Biochemist: Two sequences come first. The target is a cupin domain-containing protein from Alphaproteobacteria, possibly one domain of a longer chain: MDWYERYGERTAADGAEARLVSQYRFAESWAMWEMHPEGAEVVICTDGAITLIQDIDGDQQSIRLTRGEYAINPPGVWHTADVDTEAEALFITAGLGTQHRPRT
The starting binder is an antibody Fv, a heavy-chain and a light-chain variable domain: VH: QVQLVQSGAEVKETGESLNISCKVSGNKLSSFVISWVRQMPGNGLEWMGRINAFEGLINYRPSFQGHVTISADKSTSTAYLQWRSLKASDTAMYYCARNLSPTPFYLLALASLAIWGQGTMVTVSS VL: EIVMTQSPLTLPVTPGAPASISCRSSQSRLLGLVDPYPDWYLQKPGQSPQLLIYLTSARASGVPDRFSGSGSGTDFTLKISRVEAEDVGVYYCMQSPLGNDFGQGTRLEIK

A model of the two together, with the target as the first chain:
Amino acid sequence: MDWYERYGERTAADGAEARLVSQYRFAESWAMWEMHPEGAEVVICTDGAITLIQDIDGDQQSIRLTRGEYAINPPGVWHTADVDTEAEALFITAGLGTQHRPRT
Amino acid sequence: QVQLVQSGAEVKETGESLNISCKVSGNKLSSFVISWVRQMPGNGLEWMGRINAFEGLINYRPSFQGHVTISADKSTSTAYLQWRSLKASDTAMYYCARNLSPTPFYLLALASLAIWGQGTMVTVSS
Amino acid sequence: EIVMTQSPLTLPVTPGAPASISCRSSQSRLLGLVDPYPDWYLQKPGQSPQLLIYLTSARASGVPDRFSGSGSGTDFTLKISRVEAEDVGVYYCMQSPLGNDFGQGTRLEIK
């Protein structure tokens, strides 16, 4: 069973409270906006620096994170990120119904 | 500027093993996903599977699982497609391709194949 | 399993005329995971495929604005407002997240 099928199976059983924990290393800014409608996402910077950008009611808010710092993407808030050199971050995500759109 | 450089064309016989490669040049230390795509002569594109080399996740199209092995070597930024025993029906062009740009958690949704290798022609005679 | 069905499979077009290619997916949603987003690819004769459109309607870098994508649910469309000779090739739609299945391809030809 692949990772997406297992998460989908668990989400069906747990409903909106299911969470996925993932870790990624970035060497480039994101090309997409992402939005999680069914719950908040916690973003924790574990290495380097990442600038989280949230679109709140048409206003973009930037949150710079370095190692040990975190931010929360509220449900329904479109977000993306800039990475100047490198970053590593841990994500705790309510994945149901997640959407993407182009950044530019 | 990221490029995918594939190993050269192969002429093989049925029953032989084969390992073809896809090297990511200009690589940065980052999460990435490499997909393999088959194009049989005169036919369309078929997605075979993918590997997330940094996180170690591999997904196969069910029709290819057990027939091919997808792997990667993170230290050399190289993905591999391997056959233990080739069939004549394995004659095809094989492409590797990398995702547009990952966002966390949902790399599958961003499996838009933005960067393509030049292709490796594999010819299998009986 | 998601099946992508393209039409037409062969599309002869007079230079300068518009063209439209349809793609239908067999499934519109995957159990509350990320909604599927069709991509469009062009394979010119003798070349590797190239990404044209992603996320239904976003143009990839360097793709002319005469290419546009649209659609929702299971029905998606690629349009070329004025076909040029360099647009000849085979067009594929592709859908993720589970298994990146391509459509059968639409061969665009100049007549």
Residues are numbered sequentially along each chain as shown, not by an antibody scheme. Where does the binder sit?

Structural biologist: Mostly on strands and loops of the target. The long heavy-chain CDR-H3 reaches into a patch lined by the target's Tyr24, Phe26, Trp30 and Phe91, with target Tyr7, Leu20, Thr93 and Gly95 close by. Heavy-chain Arg98 forms a salt bridge with target Glu28. The light chain covers the stretch from target His100 to Pro102. All of this is computed, not measured: the structures are predicted, and each edit's effect is inferred from how a structure prediction model scores the interface.

Biochemist: The first round is heavy-chain P104R, in CDR-H3. What happens when that proline becomes arginine?

Structural biologist: Predicted affinity falls steeply, so the reference stays as it was. Pro104 nestles against target Tyr24, Phe26, Trp30 and Phe91, whereas Arg104 has no reliably predicted position. A likely reason is that a long, charged side chain suits this aromatic surface poorly.

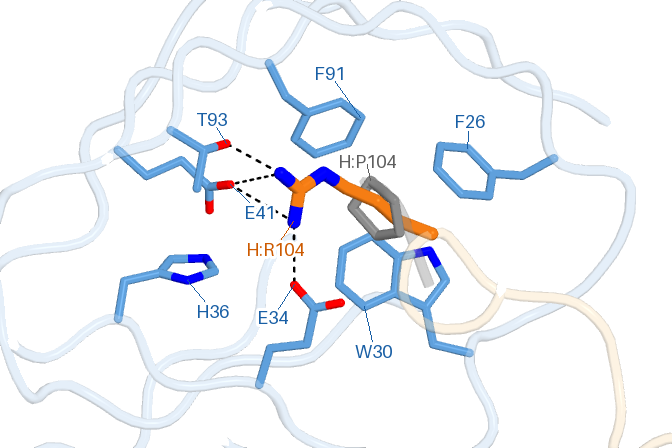
Heavy-chain P104R, with the old side chain in gray, the new one in orange and target residues including Phe26, Trp30 and Phe91 in blue. Here and below, any dashes link polar atoms that lie close in one sampled model; the text goes by what most predictions agree on, which may be fewer bonds.

Biochemist: Next is heavy-chain P102G, two positions earlier in the same loop. Proline is rigid and glycine has no side chain. Which does the model prefer?

Structural biologist: Glycine, by a wide margin: the edit is predicted to be strongly advantageous and joins the reference. Pro102 only grazes target Phe26 and Trp30, and Gly102 makes similarly light contact with those two plus Ala31 and Met32. The clearer changes are nearby. Heavy-chain Phe54 now reaches target Gln23, Leu108 reaches Tyr24, and the Ser101 side chain hydrogen-bonds to the backbone of Glu28. In exchange, heavy-chain Ser31 loses its hydrogen bonds to target Arg25, and light-chain Tyr54 leaves Met32. Perhaps the smaller, more flexible residue lets the loop settle better.

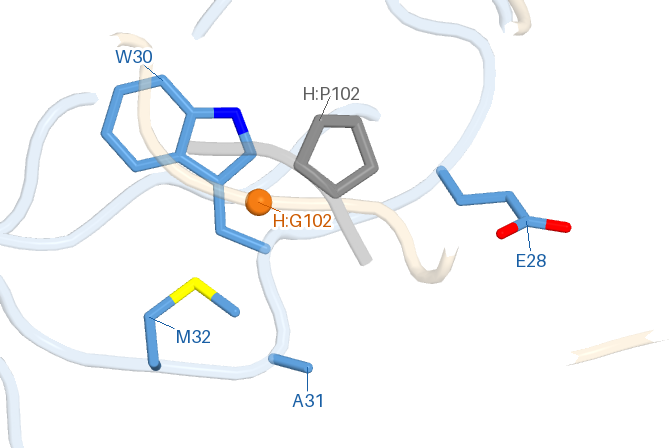
Heavy-chain P102G beside target Glu28, Trp30, Ala31 and Met32.

Biochemist: This round has two edits, heavy-chain A109Y + light-chain G32L. One is late in CDR-H3, the other in CDR-L1. How does the pair fare?

Structural biologist: Predicted affinity rises, and both edits are carried forward. The contacts don't explain why. Ala109 rests on target Tyr4, while Tyr109 makes only light contact with Tyr4 and Tyr7. Light-chain Gly32 skims target Leu96, and Leu32 skims Gly8 instead. Elsewhere, heavy-chain Leu57 gains contact with Tyr4 and light-chain Leu98 loses Met1. Since the edits came together, neither can claim the gain.

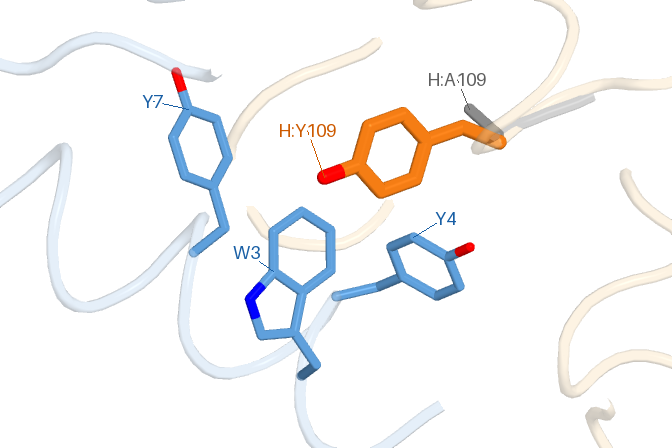
Heavy-chain A109Y near target Trp3, Tyr4 and Tyr7.

Biochemist: Back to position 104 with heavy-chain P104M. Methionine is uncharged and greasy. Is that enough?

Structural biologist: No, predicted affinity is far lower, and the proline stays. In the current reference, Pro104 lies against target Tyr24, Trp30 and Phe91; Met104 keeps only Phe91. Other contacts go too: heavy-chain Ser31 with Arg25, Leu100 with Ala31, and Thr103 with Met32. Arginine and methionine are both longer and more flexible than proline, so compactness seems to matter here, not just the absence of charge.

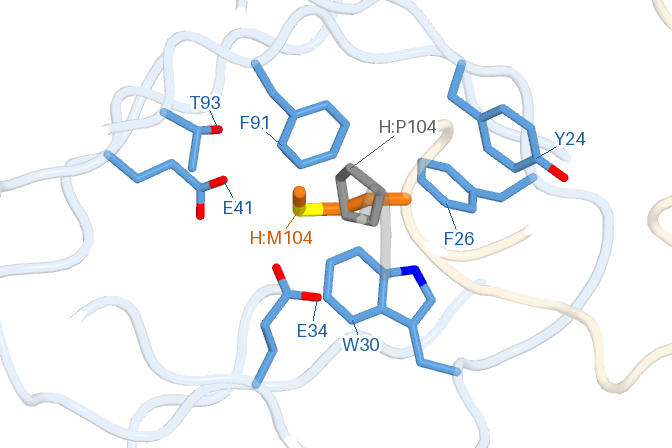
Heavy-chain P104M among target residues including Tyr24, Trp30 and Phe91.

Biochemist: The neighbor, then: heavy-chain F105D. Phe105 touches target Tyr7, Leu20, Thr93, Gly95 and Thr98, and its backbone hydrogen-bonds to Glu34. What does an aspartate do there?

Structural biologist: It is predicted to be severely damaging, so Phe105 remains. Asp105 gains a hydrogen bond to target His100 but sits close to Glu34, another acid, and the whole binding pose shifts. Heavy-chain Tyr106 moves from Met32 to Tyr4, and Ser101 loses its bond to the backbone of Glu28. Repulsion between the two negative charges is a plausible cause.

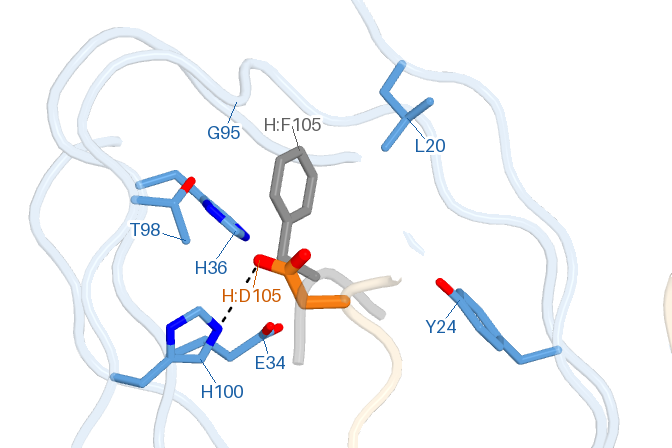
Heavy-chain F105D near target residues including Leu20, Glu34 and His100.

Biochemist: Now heavy-chain S30R + L57P, in CDR-H1 and CDR-H2. Ser30 lies near target Arg25, and Leu57 lies against Tyr4. What is the verdict?

Structural biologist: Predicted affinity drops sharply, and neither edit is kept. Arg30 ends up against target Arg25, positive beside positive, while Pro57 still contacts Tyr4. Heavy-chain Lys28 also loses its salt bridge with target Glu86, and light-chain Leu33 loses Thr11. The charge clash is the more obvious suspect, but with two edits at once the blame can't be assigned firmly.

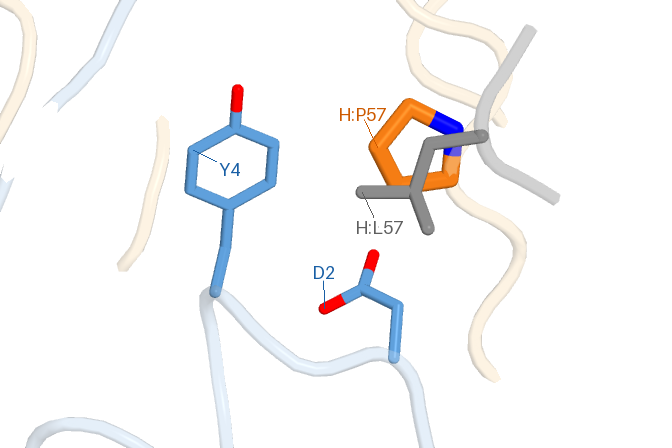
Heavy-chain L57P near target Asp2 and Tyr4.

Biochemist: Over to the light chain, with Y37L in CDR-L1. Tyr37 stacks up against target His100. Does losing the aromatic ring matter?

Structural biologist: Hardly: predicted affinity is essentially unchanged, and the reference keeps tyrosine. Leu37 only skims His100, and light-chain Tyr54 loses a hydrogen bond to the backbone of Ala31. The model seems to place little weight on this edge of the interface.

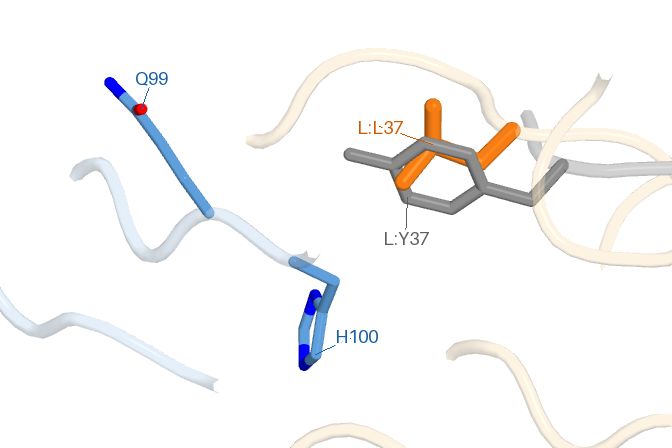
Light-chain Y37L beside target Gln99 and His100.

Biochemist: Heavy-chain T103P is next. Thr103 touches target Trp30, Met32 and Glu34, and hydrogen-bonds to Glu34 and His100. Proline's side chain can't make those bonds. Is that a loss?

Structural biologist: It is predicted to be advantageous, and Pro103 enters the reference. It keeps contact with all three of Trp30, Met32 and Glu34 and gives up both hydrogen bonds. So those bonds look dispensable in the model. Proline's stiffness may help hold the loop, though the contacts alone don't show where the gain comes from.

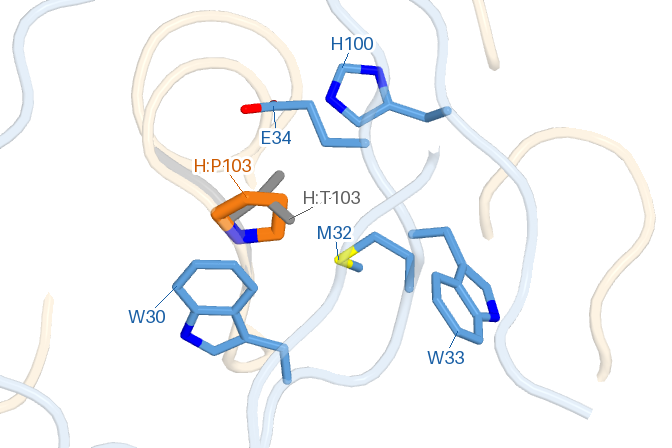
Heavy-chain T103P near target residues including Trp30, Met32, Glu34 and His100.

Biochemist: Light-chain position 37 again, this time Y37I. Tyr37 now also hydrogen-bonds to the backbone of target His100. Does isoleucine change the picture?

Structural biologist: It is predicted to be tolerated, with no real difference, so tyrosine stays. Ile37 loses the hydrogen bond but still rests on His100. Along with the leucine result, this suggests that neither the ring nor the hydroxyl is essential here.

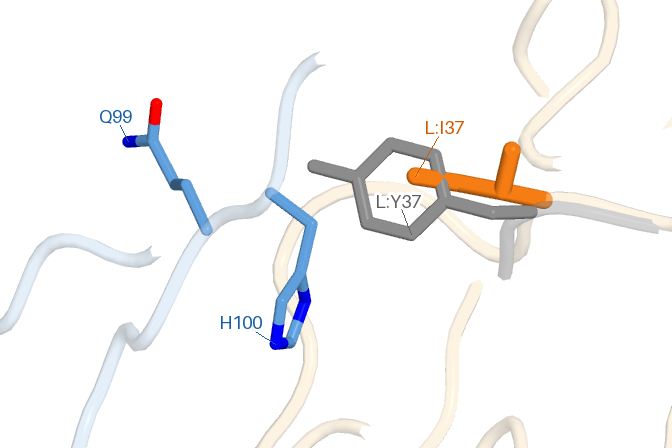
Light-chain Y37I beside target Gln99 and His100.

Biochemist: Another pair: heavy-chain F54A + light-chain L33V. Phe54, in CDR-H2, spreads over target Gln23, Tyr24, Arg25 and Glu88. Light-chain Leu33 bonds to Gly97 and Thr98, backbone to backbone. What does trimming both do?

Structural biologist: Together they leave predicted affinity about level, and neither is adopted. Ala54 retains only Tyr24, and heavy-chain Ser31 loses a hydrogen bond to Arg25. Val33 keeps both backbone bonds and adds contact with target Tyr7 and Gly95. Phe54's broad contact may therefore count for little, although a small gain at one site could be hiding a small loss at the other.

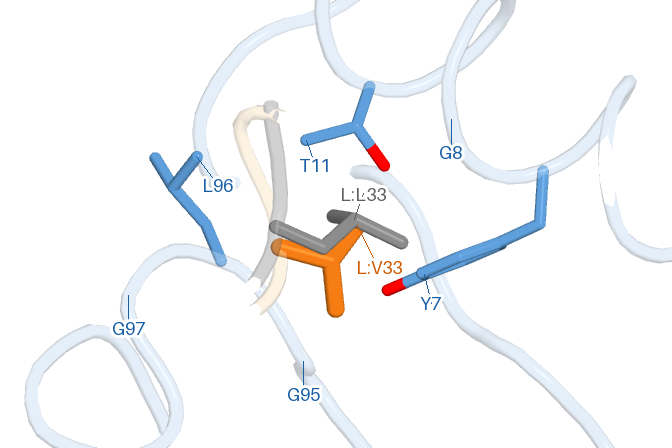
Light-chain L33V near target residues including Tyr7, Gly95 and Gly97.

Biochemist: Heavy-chain N59D, in CDR-H2, swaps an amide for an acid. Asn59 hydrogen-bonds to target Asp2. What follows?

Structural biologist: Very little: predicted affinity holds steady, and asparagine stays in the reference. Asp59 has no lasting contact with the target, perhaps because it and Asp2 are both negative. Losing that one peripheral bond appears to cost nothing noticeable.

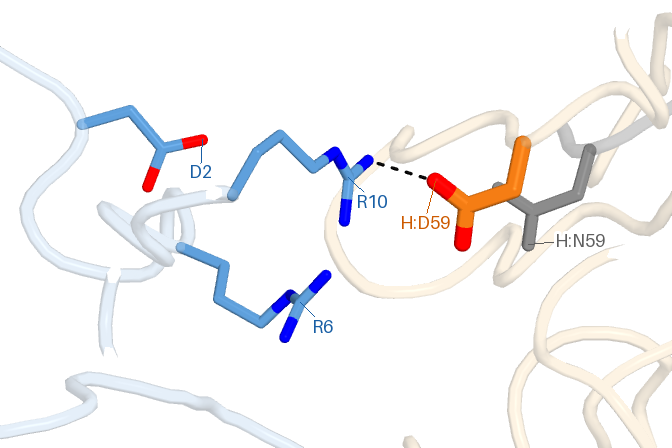
Heavy-chain N59D near target Asp2, Arg6 and Arg10.

Biochemist: Position 103 returns with heavy-chain P103W. The site already includes target Trp30 and Met32. Does a large aromatic ring fit in?

Structural biologist: Predicted affinity is much lower, and Pro103 stays. The proline lies against target Trp30, Met32 and Glu34, but Trp103 can't be placed with confidence. Tryptophan is probably too bulky for the space the smaller residues occupy.

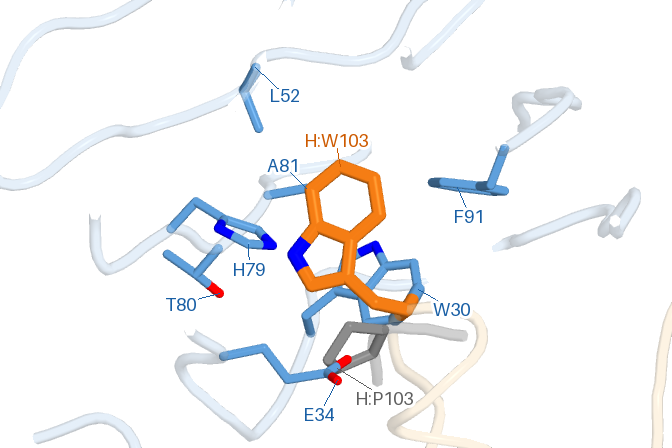
Heavy-chain P103W among target residues including Trp30, Glu34 and Phe91.

Biochemist: Then heavy-chain Y106F + light-chain L33Y. The first removes just a hydroxyl; the second puts a ring where Leu33 makes its backbone bonds. What is the result?

Structural biologist: No meaningful change is predicted, and the reference is unaltered. Phe106 keeps everything Tyr106 had: contact with target Met32 and His100, and backbone hydrogen bonds to Glu34 and His100. That suggests the hydroxyl isn't needed. Light-chain Tyr33 loses the backbone bonds to Gly97 and Thr98 and merely brushes Gly8, yet the pair as a whole holds level.

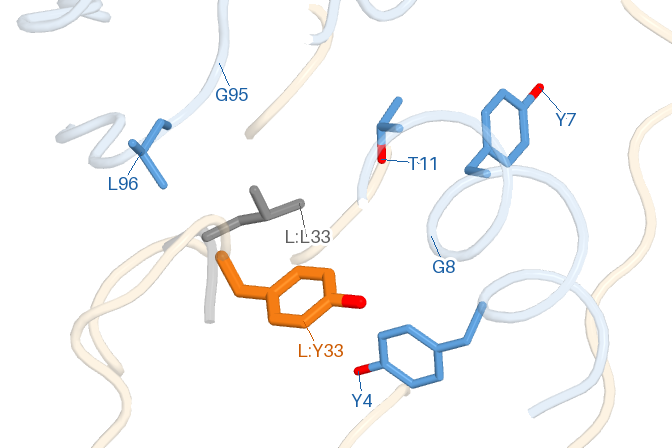
Light-chain L33Y near target residues including Tyr7, Gly8 and Gly95.

Biochemist: Heavy-chain F105A revisits the site of the aspartate edit. Phe105 contacts target Tyr7, Leu20, His36, Thr93, Gly95 and Thr98. How much does removing the ring cost?

Structural biologist: Surprisingly, next to nothing: predicted affinity is about the same, and Phe105 is retained. Ala105 loses all of those side-chain contacts but keeps the backbone hydrogen bond to Glu34. Heavy-chain Leu108 picks up Leu20, and light-chain Val34 picks up Thr98, which may compensate in part. The aspartate's trouble therefore looks more like its charge than the missing ring.

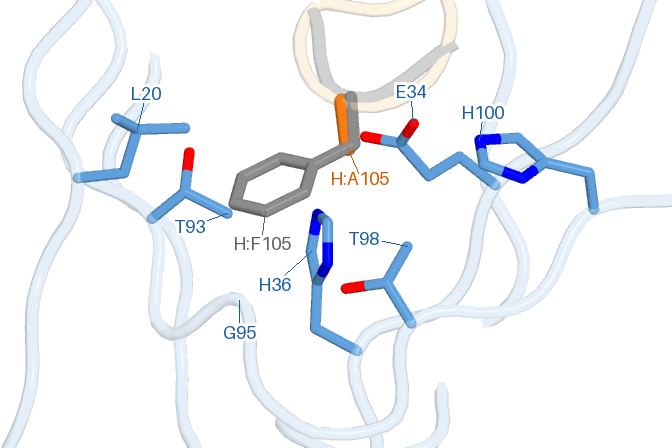
Heavy-chain F105A near target residues including Leu20, Glu34, Thr93 and Thr98.

Biochemist: So which design finishes on top?

Structural biologist: The reference after T103P, which carries heavy-chain P102G, T103P and A109Y with light-chain G32L. Its predicted affinity is far higher than the starting design's. Both chains in full: VH: QVQLVQSGAEVKETGESLNISCKVSGNKLSSFVISWVRQMPGNGLEWMGRINAFEGLINYRPSFQGHVTISADKSTSTAYLQWRSLKASDTAMYYCARNLSGPPFYLLYLASLAIWGQGTMVTVSS VL: EIVMTQSPLTLPVTPGAPASISCRSSQSRLLLLVDPYPDWYLQKPGQSPQLLIYLTSARASGVPDRFSGSGSGTDFTLKISRVEAEDVGVYYCMQSPLGNDFGQGTRLEIK

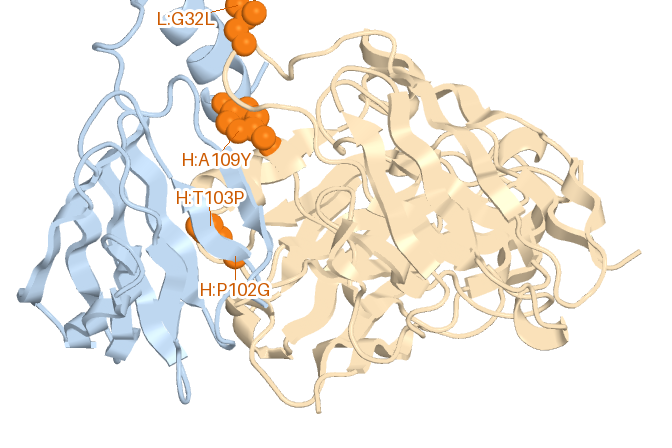
The whole final complex, with the target in pale blue, the binder in pale orange and the side chains that differ from the start as orange spheres.

Biochemist: What, then, does this target want from a binder?

Structural biologist: The predictions favor a compact CDR-H3 tip. Heavy-chain position 102 does best with glycine rather than proline. Position 103 favors proline over threonine, and tryptophan is too much. Position 104 needs its proline against target Tyr24 and Phe91, since both arginine and methionine fail there. At 105, phenylalanine and alanine do equally well, but an acid near target Glu34 should be avoided.

Biochemist: And around that core?

Structural biologist: There is more freedom. Light-chain position 37 accepts tyrosine, leucine or isoleucine, and heavy-chain position 59 accepts asparagine or aspartate. Heavy-chain 54 and 106 and light-chain 33 also look permissive, though they were changed only in pairs. Tyr109 with light-chain Leu32 is favored as a pair, with the credit unresolved. Adding positive charge near target Arg25 looks unwise, but that rests on one double edit. Whether any of these designs really binds is still unknown.